# Reading a Three-Helix Binder Against a UPF0178 Protein

## The two sequences

The target was the UPF0178 protein NCTC12905_00188 from Alphaproteobacteria, and the sequence shown may be one domain of it.

Target sequence: MRESQGTNIPIKSAITLLIDADACPVKDEVYRVMQRYQLKTFVVANRFFPLPDEPLIERVVVSGEFNCADDWIIEHVHEASVVITSDIPLAARVVKAGGFCLSPTGRIFDVNSIGQALAMRNLMEDLRGQGNITGGPRPFCRKDRSAFLSALDLVIQRLKRRGY

The binder was a minibinder of 80 residues.

Starting binder sequence: SEREEFERLFELGAELALDEGGFDGEEPSEADLEIMLRAVFLFAQRLSPAAKRYFEAHREEAYREYRERLRELYREYAAQ

Computed backbone of the complex, before any changes:
Amino acid sequence: MRESQGTNIPIKSAITLLIDADACPVKDEVYRVMQRYQLKTFVVANRFFPLPDEPLIERVVVSGEFNCADDWIIEHVHEASVVITSDIPLAARVVKAGGFCLSPTGRIFDVNSIGQALAMRNLMEDLRGQGNITGGPRPFCRKDRSAFLSALDLVIQRLKRRGY
Amino acid sequence: SEREEFERLFELGAELALDEGGFDGEEPSEADLEIMLRAVFLFAQRLSPAAKRYFEAHREEAYREYRERLRELYREYAAQ
């Protein structure tokens, strides 16, 4: 027999967006989508930066220590969460936790694609470590923003079909 | 066929390598292109014995053909 009143019985989660924001090139695209769907959105970073004046957007400032943003995201991810990150290790943790994960390039991560992405990352890292790269570090090349928008819309529609 | 399997894994690997990022501009440097090409070839070989056999039998042809294909894919990626 359950006693009553004041329990923190989990309520079916609402769709939430979590942006790993320190190097995210598609923040504006996420804001367009969250405004259209009216979705709670957490912008997680290790420093302050300007955010839109939107009640559904919440700033989360974490310590600059290694993995603090990742850890915060994982602590708050649930089955109706959509995490936006280019960090493959974080994406793997999100998928394992049951959440959805998207790259800024519009890639929707799942168990199979995580393994392949990690394998490629390791190969690239090994080859770069052999000193074959010229021209120094390069910023992430922008991908078609339409591809990201379509992927995010698709994931949100999937969640809505599941009753979230 | 072994060629089809190699091509499939090349296309997948190229997409993954481009998503890994670290590239700038609308044209790849030759060094970046070489690193990506080597990574994608290793990726395909490790995932499929059939792809490995194809690559070992056609190495020089693969370097010519897929270098240009990777350059095309890079341009498509950068133009988005």
């Amino acid at each position: 027999m359950r006693e009553s009143q004041g329990t923190n019985i989990p309520i079916k989660s609402a769709i939430t967006l979590l942006i790993d924001a320190d190097a995210c090139p598609v923040k504006d695209e996420v804001y367009r989508v969250m405004q259209r769907y009216q979705l709670k959105t957490f912008v997680v970073a290790n420093r302050f930066f300007p955010l839109p004046d939107e009640p559904l957007i919440e700033r989360v400032v974490v310590s600059g220590e290694f993995n603090c943003a990742d850890d915060w995201i994982i602590e708050h991810v649930h089955e109706a969460s959509v995490v936006i990150t280019s960090d493959i290790p974080l994406a793997a943790r999100v998928v394992k936790a049951g959440g959805f994960c998207l790259s800024p390039t519009g890639r929707i991560f799942d168990v199979n694609s995580i393994g392949q992405a990690l394998a490629m990352r390791n190969l690239m890292e090994d080859l770069r470590g052999q000193g074959n790269i010229t021209g120094g570090p390069r910023p992430f090349c922008r991908k078609d923003r339409s591809a990201f928008l379509s992927a995010l819309d698709l994931v949100i529609q999937r969640l809505k079909r599941r009753g979230y | 066929s072994e060629r089809e399997e190699f091509e499939r894994l090349f296309e997948l690997g190229a997409e993954l390598a481009l998503d890994e990022g670290g590239f700038d501009g609308e044209e790849p440097s030759e060094a970046d292109l070489e690193i990506m090409l080597r990574a994608v070839f290793l990726f395909a070989q490790r995932l499929s014995p059939a792809a490995k056999r194809y690559f070992e039998a056609h190495r020089e042809e693969a370097y010519r053909e897929y270098r240009e294909r990777l350059r095309e894919l890079y341009r498509e990626y950068a133009a988005q």

Structures and outcomes alike were computed, not measured: binding was judged from modelled complexes and how well their interfaces scored.

## The site

The binder's three helices met a surface built from target helices and loops. One target helix supplied Gln116, Ala117, Met120, Leu123, Met124 and Leu127, a largely nonpolar strip with a polar end at Gln116. Around it lay positive charge, from the target's Arg107, Arg121, Arg128, Arg138 and Lys143, and a loop containing Ile133, Gly135 and Gly136.

In the starting model, binder residues Leu16 and Phe43 packed against the strip near Met120, Leu42 against Leu123, and Ile35 against Ile133. Binder Glu15 and Asp19 formed salt bridges with the target's Arg107.

## Helix 3 and helix 1

The first candidate carried Y77D. Tyr77, in the binder's helix 3, packed on the target's Thr105 and Lys143. The predicted interaction between the target and the Y77D variant was essentially unaffected, and the best design so far stayed as it was. Asp77 gave up the packing and formed a salt bridge with the target's Arg138. One modest set of contacts probably replaced another, as an acid suits a positively charged neighbor.

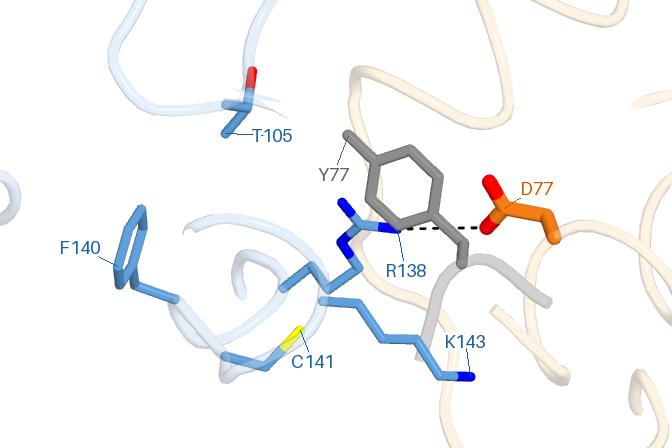
Close-up of Y77D, with the old side chain in gray, the new one in orange and target residues Thr105, Arg138, Phe140, Cys141 and Lys143 in blue. These views use one predicted model apiece and draw its polar contacts as dashes; some don't hold up in repeat predictions, and the text doesn't count them.

The next candidate combined L12M/R38L. Leu12, in helix 1, only grazed the target's Gln116, while Arg38, in helix 2, lay against the target's Leu127. In summary, the predicted direction of binding for L12M/R38L was downward, and the pair was not carried forward. The model gave no reliable placement for either new side chain, so the contacts do not explain the result, nor can it be assigned to one substitution.

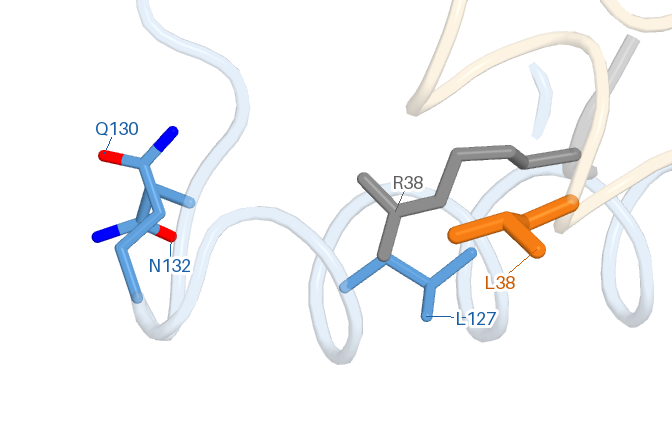
Close-up of R38L, showing target residues Leu127, Gln130 and Asn132.

G13V followed. Gly13, in helix 1, sat near the target's Met120 with only slight contact. There was reason to expect, from the prediction, that G13V made binding to the target weaker, so Gly13 was kept. Val13 had no trustworthy position in the model. Its extra bulk may have crowded a place where the helix ran close to the target.

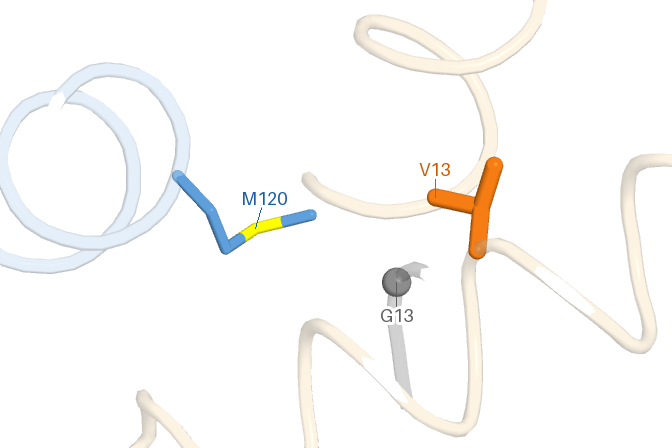
Close-up of G13V, showing target residue Met120.

D19W changed another helix 1 position. Asp19 hydrogen-bonded to the target's Thr105 and formed a salt bridge with its Arg107. For the D19W variant, predicted affinity for the target fell relative to the best design so far, which remained in place. The new contacts could not be read with confidence. A likely reason is that Trp has no negative charge to pair with Arg107.

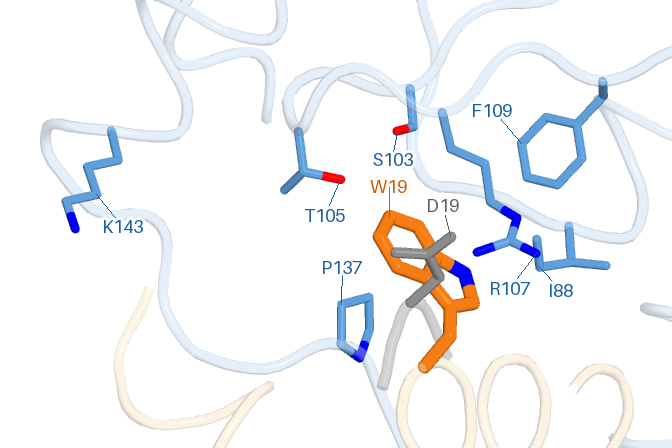
Close-up of D19W, showing target residues Ile88, Ser103, Thr105, Arg107, Phe109, Pro137 and Lys143.

## Along helix 2

The next candidate carried V40E/F43T. Val40 made slight contact with the target's Met120, and Phe43 packed on Gln116 and Met120. According to the prediction, V40E/F43T made the binder much worse at holding the target, and neither substitution was kept. No dependable arrangement emerged for the new side chains. The charge that Glu40 brought near nonpolar Met120 may have contributed, but the two effects cannot be separated.

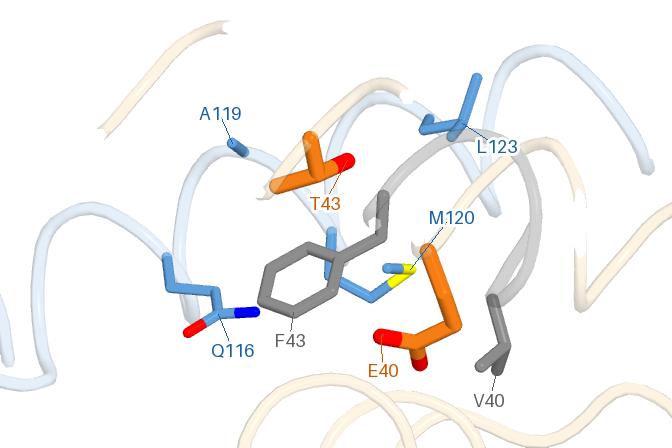
Close-up of V40E/F43T, showing target residues Gln116, Ala119, Met120 and Leu123.

L47Q lay further along the same helix. Leu47 had no steady contact with the target. The predicted interaction between the target and the L47Q variant benefited, and this variant became the best design so far. Gln47 hydrogen-bonded to the target's Gln116, while binder Tyr77 lost its packing on Lys143. The likely gain was a polar partner for Gln116 from a position that had offered it nothing.

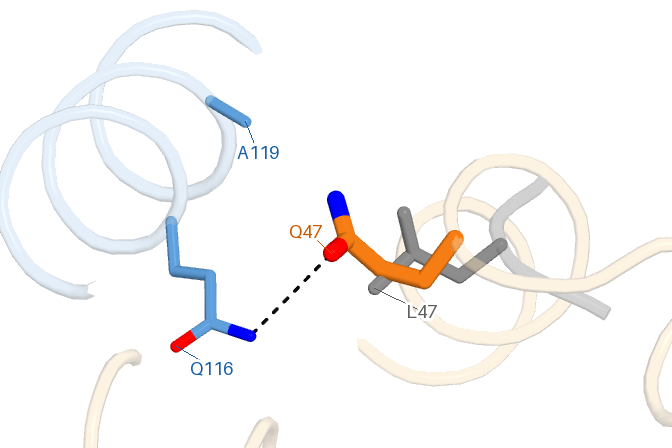
Close-up of L47Q, showing target residues Gln116 and Ala119.

F43Y was then made in the design carrying Gln47. Phe43 still packed on the target's Gln116 and Met120. In summary, the predicted direction of binding for F43Y was downward, and Phe43 stayed. Tyr43 kept its packing on Met120 and gained a hydrogen bond to Gln116, and binder Glu20 gained a salt bridge with Arg107. However, Gln47 lost its hydrogen bond to Gln116, and Leu16 lost its packing on Ala117. The new bond may simply have displaced the old one, though the contacts do not fully account for the decline.

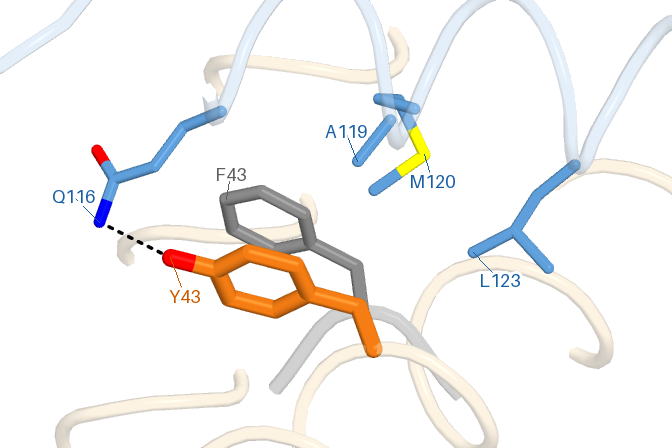
Close-up of F43Y, showing target residues Gln116, Ala119, Met120 and Leu123.

I35V fell nearer the start of helix 2. Ile35 packed on the target's Met124, Arg128 and Ile133. There was reason to expect, from the prediction, that I35V made binding to the target neither stronger nor weaker, and Ile35 was retained. Val35 kept Met124 and Ile133 but lost Arg128. Val is slightly smaller but still nonpolar, which probably preserved most of what mattered here.

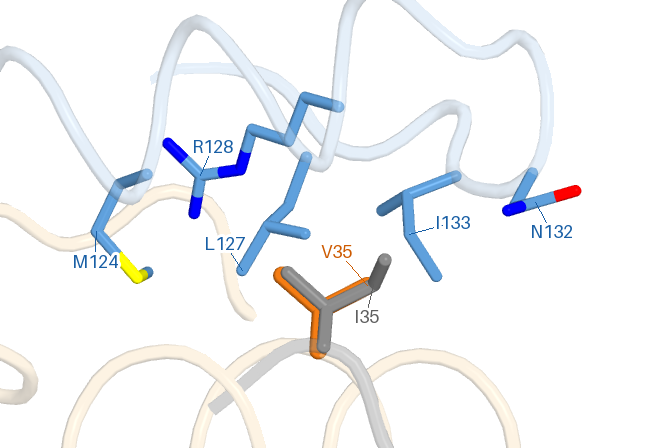
Close-up of I35V, showing target residues Met124, Leu127, Arg128, Asn132 and Ile133.

A31V came from the same end of the helix. Ala31 packed on the target's Ile133. For the A31V variant, predicted affinity for the target stayed about level with the best design so far, which was left unchanged. Val31 had no steady contact with the target, and binder Glu20 came near the target's Glu125, a pairing of like charges. The small contact made by Ala31 probably contributed little.

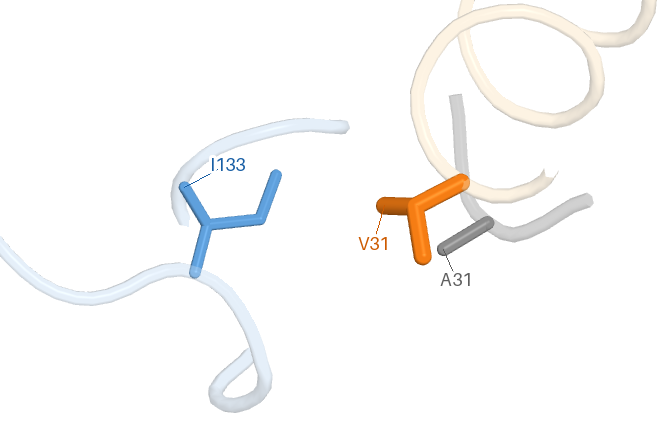
Close-up of A31V, showing target residue Ile133.

## From the loop across the three helices

The next candidate joined F23S/F43K. Phe23, in the loop after helix 1, packed on the target's Met124; Phe43, in helix 2, packed on Gln116 and Met120. According to the prediction, F23S/F43K made the binder much worse at holding the target, and both Phe residues were kept. The model did not settle the new contacts. Placing the charge of Lys43 near Met120 is one plausible problem, but the loss of Phe23 came with it, so the blame cannot be divided.

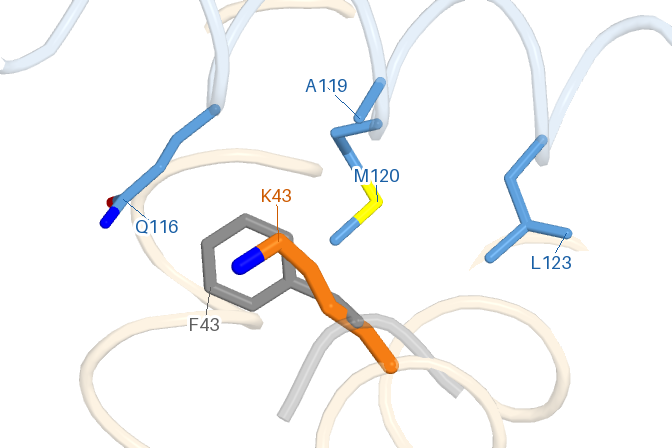
Close-up of F43K, showing target residues Gln116, Ala119, Met120 and Leu123.

Y77F returned to helix 3. In the best design so far, Tyr77 hydrogen-bonded to the target's Arg138 and packed against it. The predicted interaction between the target and the Y77F variant was essentially unaffected, and Tyr77 was kept. Phe77 made no steady contact with the target. Since Phe lacks the hydroxyl group and the other contacts were lost as well, the Tyr77 contacts probably added little to the predicted binding.

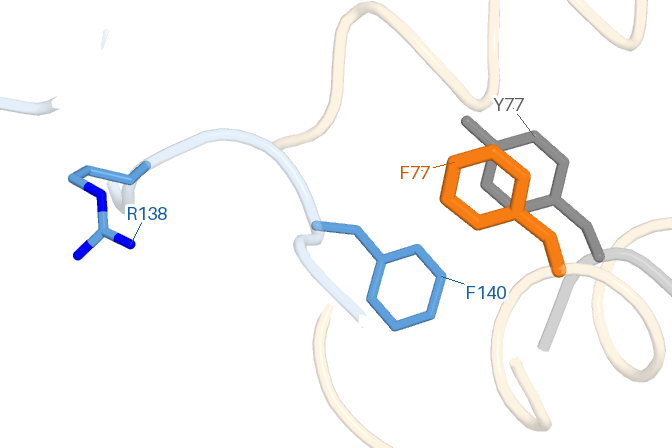
Close-up of Y77F, showing target residues Arg138 and Phe140.

L16E changed a helix 1 residue facing the strip. Leu16 packed on the target's Arg107, Gln116, Ala117 and Met120. In summary, the predicted direction of binding for L16E was sharply downward, and Leu16 stayed. No firm contacts could be assigned to Glu16. Although Arg107 was nearby, a negative charge was probably a poor replacement for a nonpolar side chain beside Ala117 and Met120.

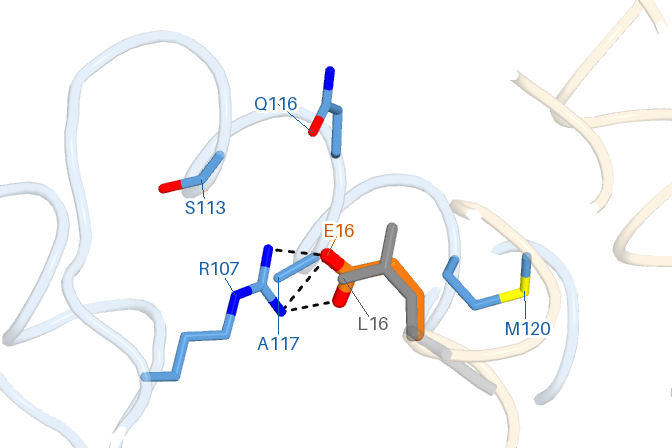
Close-up of L16E, showing target residues Arg107, Ser113, Gln116, Ala117 and Met120.

## Position 43 in helix 2

F43N was again made in the design with Gln47. Phe43 packed on the target's Gln116 and Met120. There was reason to expect, from the prediction, that F43N made binding to the target stronger, and it was carried forward as the best design so far. Asn43 kept both packing contacts, and its side chain hydrogen-bonded to both the side chain and the backbone of Gln116. Elsewhere, the backbone of binder Leu9 gained a hydrogen bond to Gln116, and Leu12 packed on Arg107 and Gln116. Arg38 lost its packing on Leu127, and Gln47 its hydrogen bond to Gln116. The compact amide of Asn probably suited this polar spot.

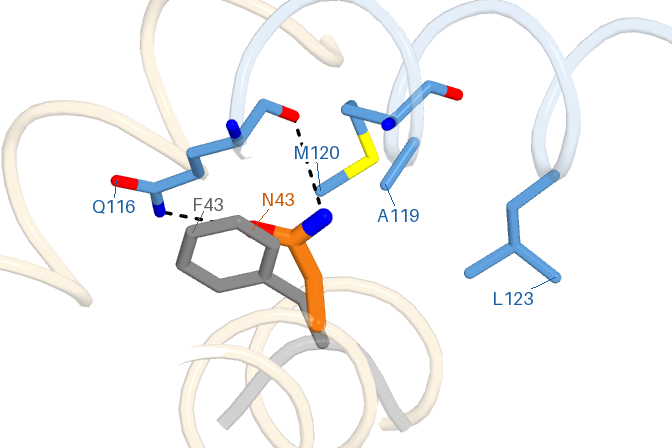
Close-up of F43N, showing target residues Gln116, Ala119, Met120 and Leu123.

N43H then replaced the new Asn43, which held those hydrogen bonds to Gln116 and packed on Gln116 and Met120. For the N43H variant, predicted affinity for the target fell far below that of the best design so far, and Asn43 remained. His43 had no clear placement. His is polar too, so polarity alone was evidently not enough; its larger ring may have fitted less well.

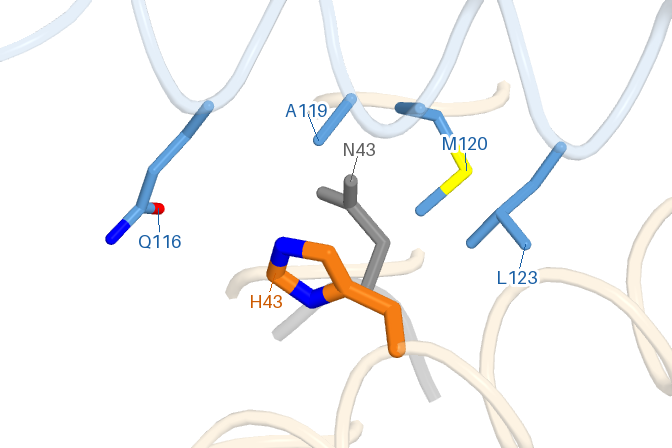
Close-up of N43H, showing target residues Gln116, Ala119, Met120 and Leu123.

## The loop between helices 1 and 2

The next candidate carried G22V/Y77L. Gly22, in the loop, shared backbone hydrogen bonds with the target's Gly135 and Gly136, while Tyr77 packed on Arg138. According to the prediction, G22V/Y77L made the binder much worse at holding the target, and neither change was kept. Val22 packed on Ile133 but kept only the backbone bond with Gly136; Leu77 still packed on Arg138. Binder Leu18 lost its backbone bond with Arg138, Leu12 its packing on Arg107, and Asn43 its packing on Gln116. The side chain added at position 22 may have disturbed the close backbone pairing, but this pair alone does not prove it.

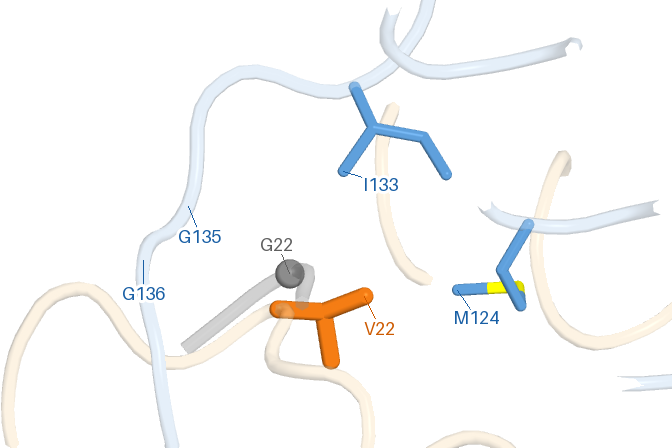
Close-up of G22V, showing target residues Met124, Ile133, Gly135 and Gly136.

G22Q changed the loop position alone, where Gly22 paired through its backbone with Gly135 and Gly136. The predicted interaction between the target and the G22Q variant suffered badly, and Gly22 was retained. The contacts of Gln22 could not be resolved. The result fits the idea that a side chain was hard to accommodate here, even a polar one.

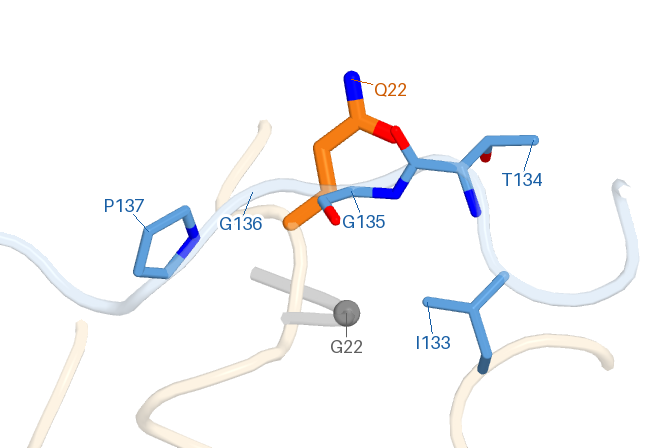
Close-up of G22Q, with the variant laid onto the earlier design's pose and target residues Ile133, Thr134, Gly135, Gly136 and Pro137 shown.

G22W placed a large aromatic side chain at the same position, again in place of the Gly paired with Gly135 and Gly136. In summary, the predicted direction of binding for G22W was sharply downward, and the best design so far stood. Trp22 packed on Ile133, but the backbone bonds at position 22 disappeared, as did Leu18's with Arg138. Phe23 also lost its packing on Arg138, and Leu12 its packing on Arg107. The added nonpolar contact probably did not repay the lost backbone pairing.

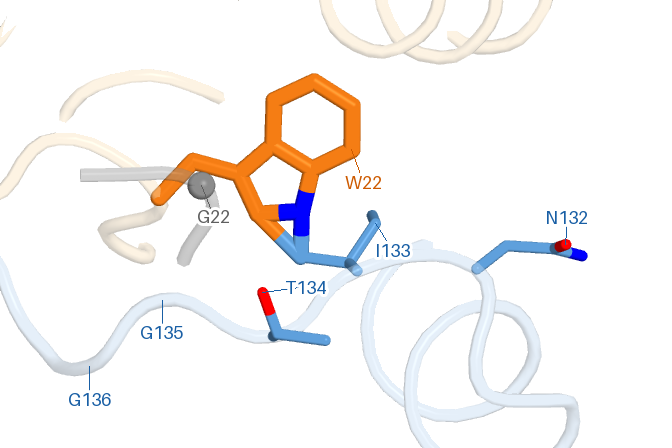
Close-up of G22W, showing target residues Asn132, Ile133, Thr134, Gly135 and Gly136.

The next candidate combined G13A/D24P. Gly13, in helix 1, lightly touched the target's Gln116 and Met120; Asp24, in the loop, came only marginally near Gly135. There was reason to expect, from the prediction, that G13A/D24P made binding to the target stronger, and the pair was carried forward. Ala13 made the same light contacts, Pro24 made none that lasted, and Leu18 gained packing on Arg138. Leu12 lost its packing on Arg107 and Gln116, and Asn43 its packing on Gln116. These contacts do not explain the gain. Ala favors helices more than Gly does, and Pro stiffens loops, so a steadier binder is possible, but neither substitution was isolated.

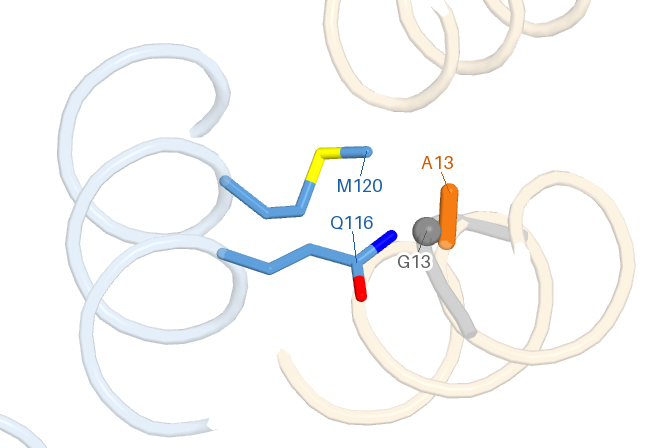
Close-up of G13A, showing target residues Gln116 and Met120.

## The whole complex

The best design overall was this G13A/D24P variant, which also carried L47Q and F43N. Its predicted binding was far better than that of the starting design, and its modelled interface was confident.

Final binder sequence: SEREEFERLFELAAELALDEGGFPGEEPSEADLEIMLRAVFLNAQRQSPAAKRYFEAHREEAYREYRERLRELYREYAAQ

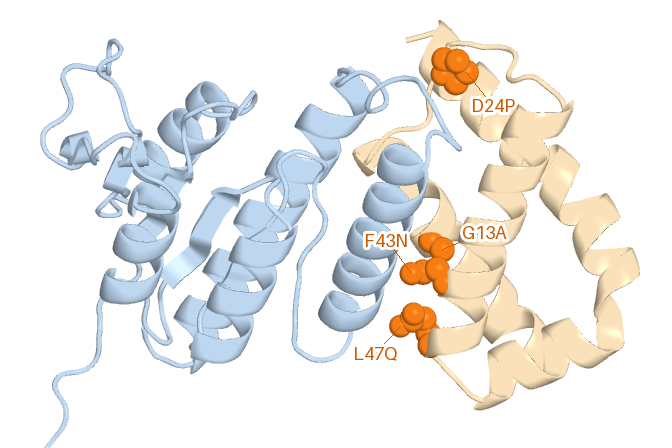
The whole final complex, with the target in pale blue, the binder in pale orange and the side chains that differ from the start as orange spheres.

## What this target wants from a binder

The predictions favored a nonpolar side chain at binder position 16, against the target's Ala117 and Met120; Glu there was strongly disfavored. At position 35, Ile and Val served about equally well beside Met124 and Ile133.

Near Gln116, they favored compact polarity. Asn43 was preferred to Phe, and Tyr and His did worse than the residues they replaced. Thr and Lys also appeared in poor candidates, but alongside other changes. Gln47 improved on Leu, although its hydrogen bond to Gln116 gave way to packing in the final model.

Position 22 favored Gly, whose backbone paired with the target's glycine loop. Gln and Trp were each strongly disfavored alone, and Val fared badly alongside Y77L. Asp19 suited Arg107 and Arg138, and Trp was a poor substitute. Glu15 with Arg107, and Glu76 with Lys143, fit the same pattern of acid facing base, but neither was varied.

Position 13 favored a small residue: Val was worse, while Ala belonged to an improved pair whose credit remains shared with Pro24. Positions 31 and 77 were more forgiving, since single substitutions there changed little. The main things to avoid were charge against the nonpolar strip, bulk at the glycine loop, and the assumption that a new contact must mean a stronger predicted interface.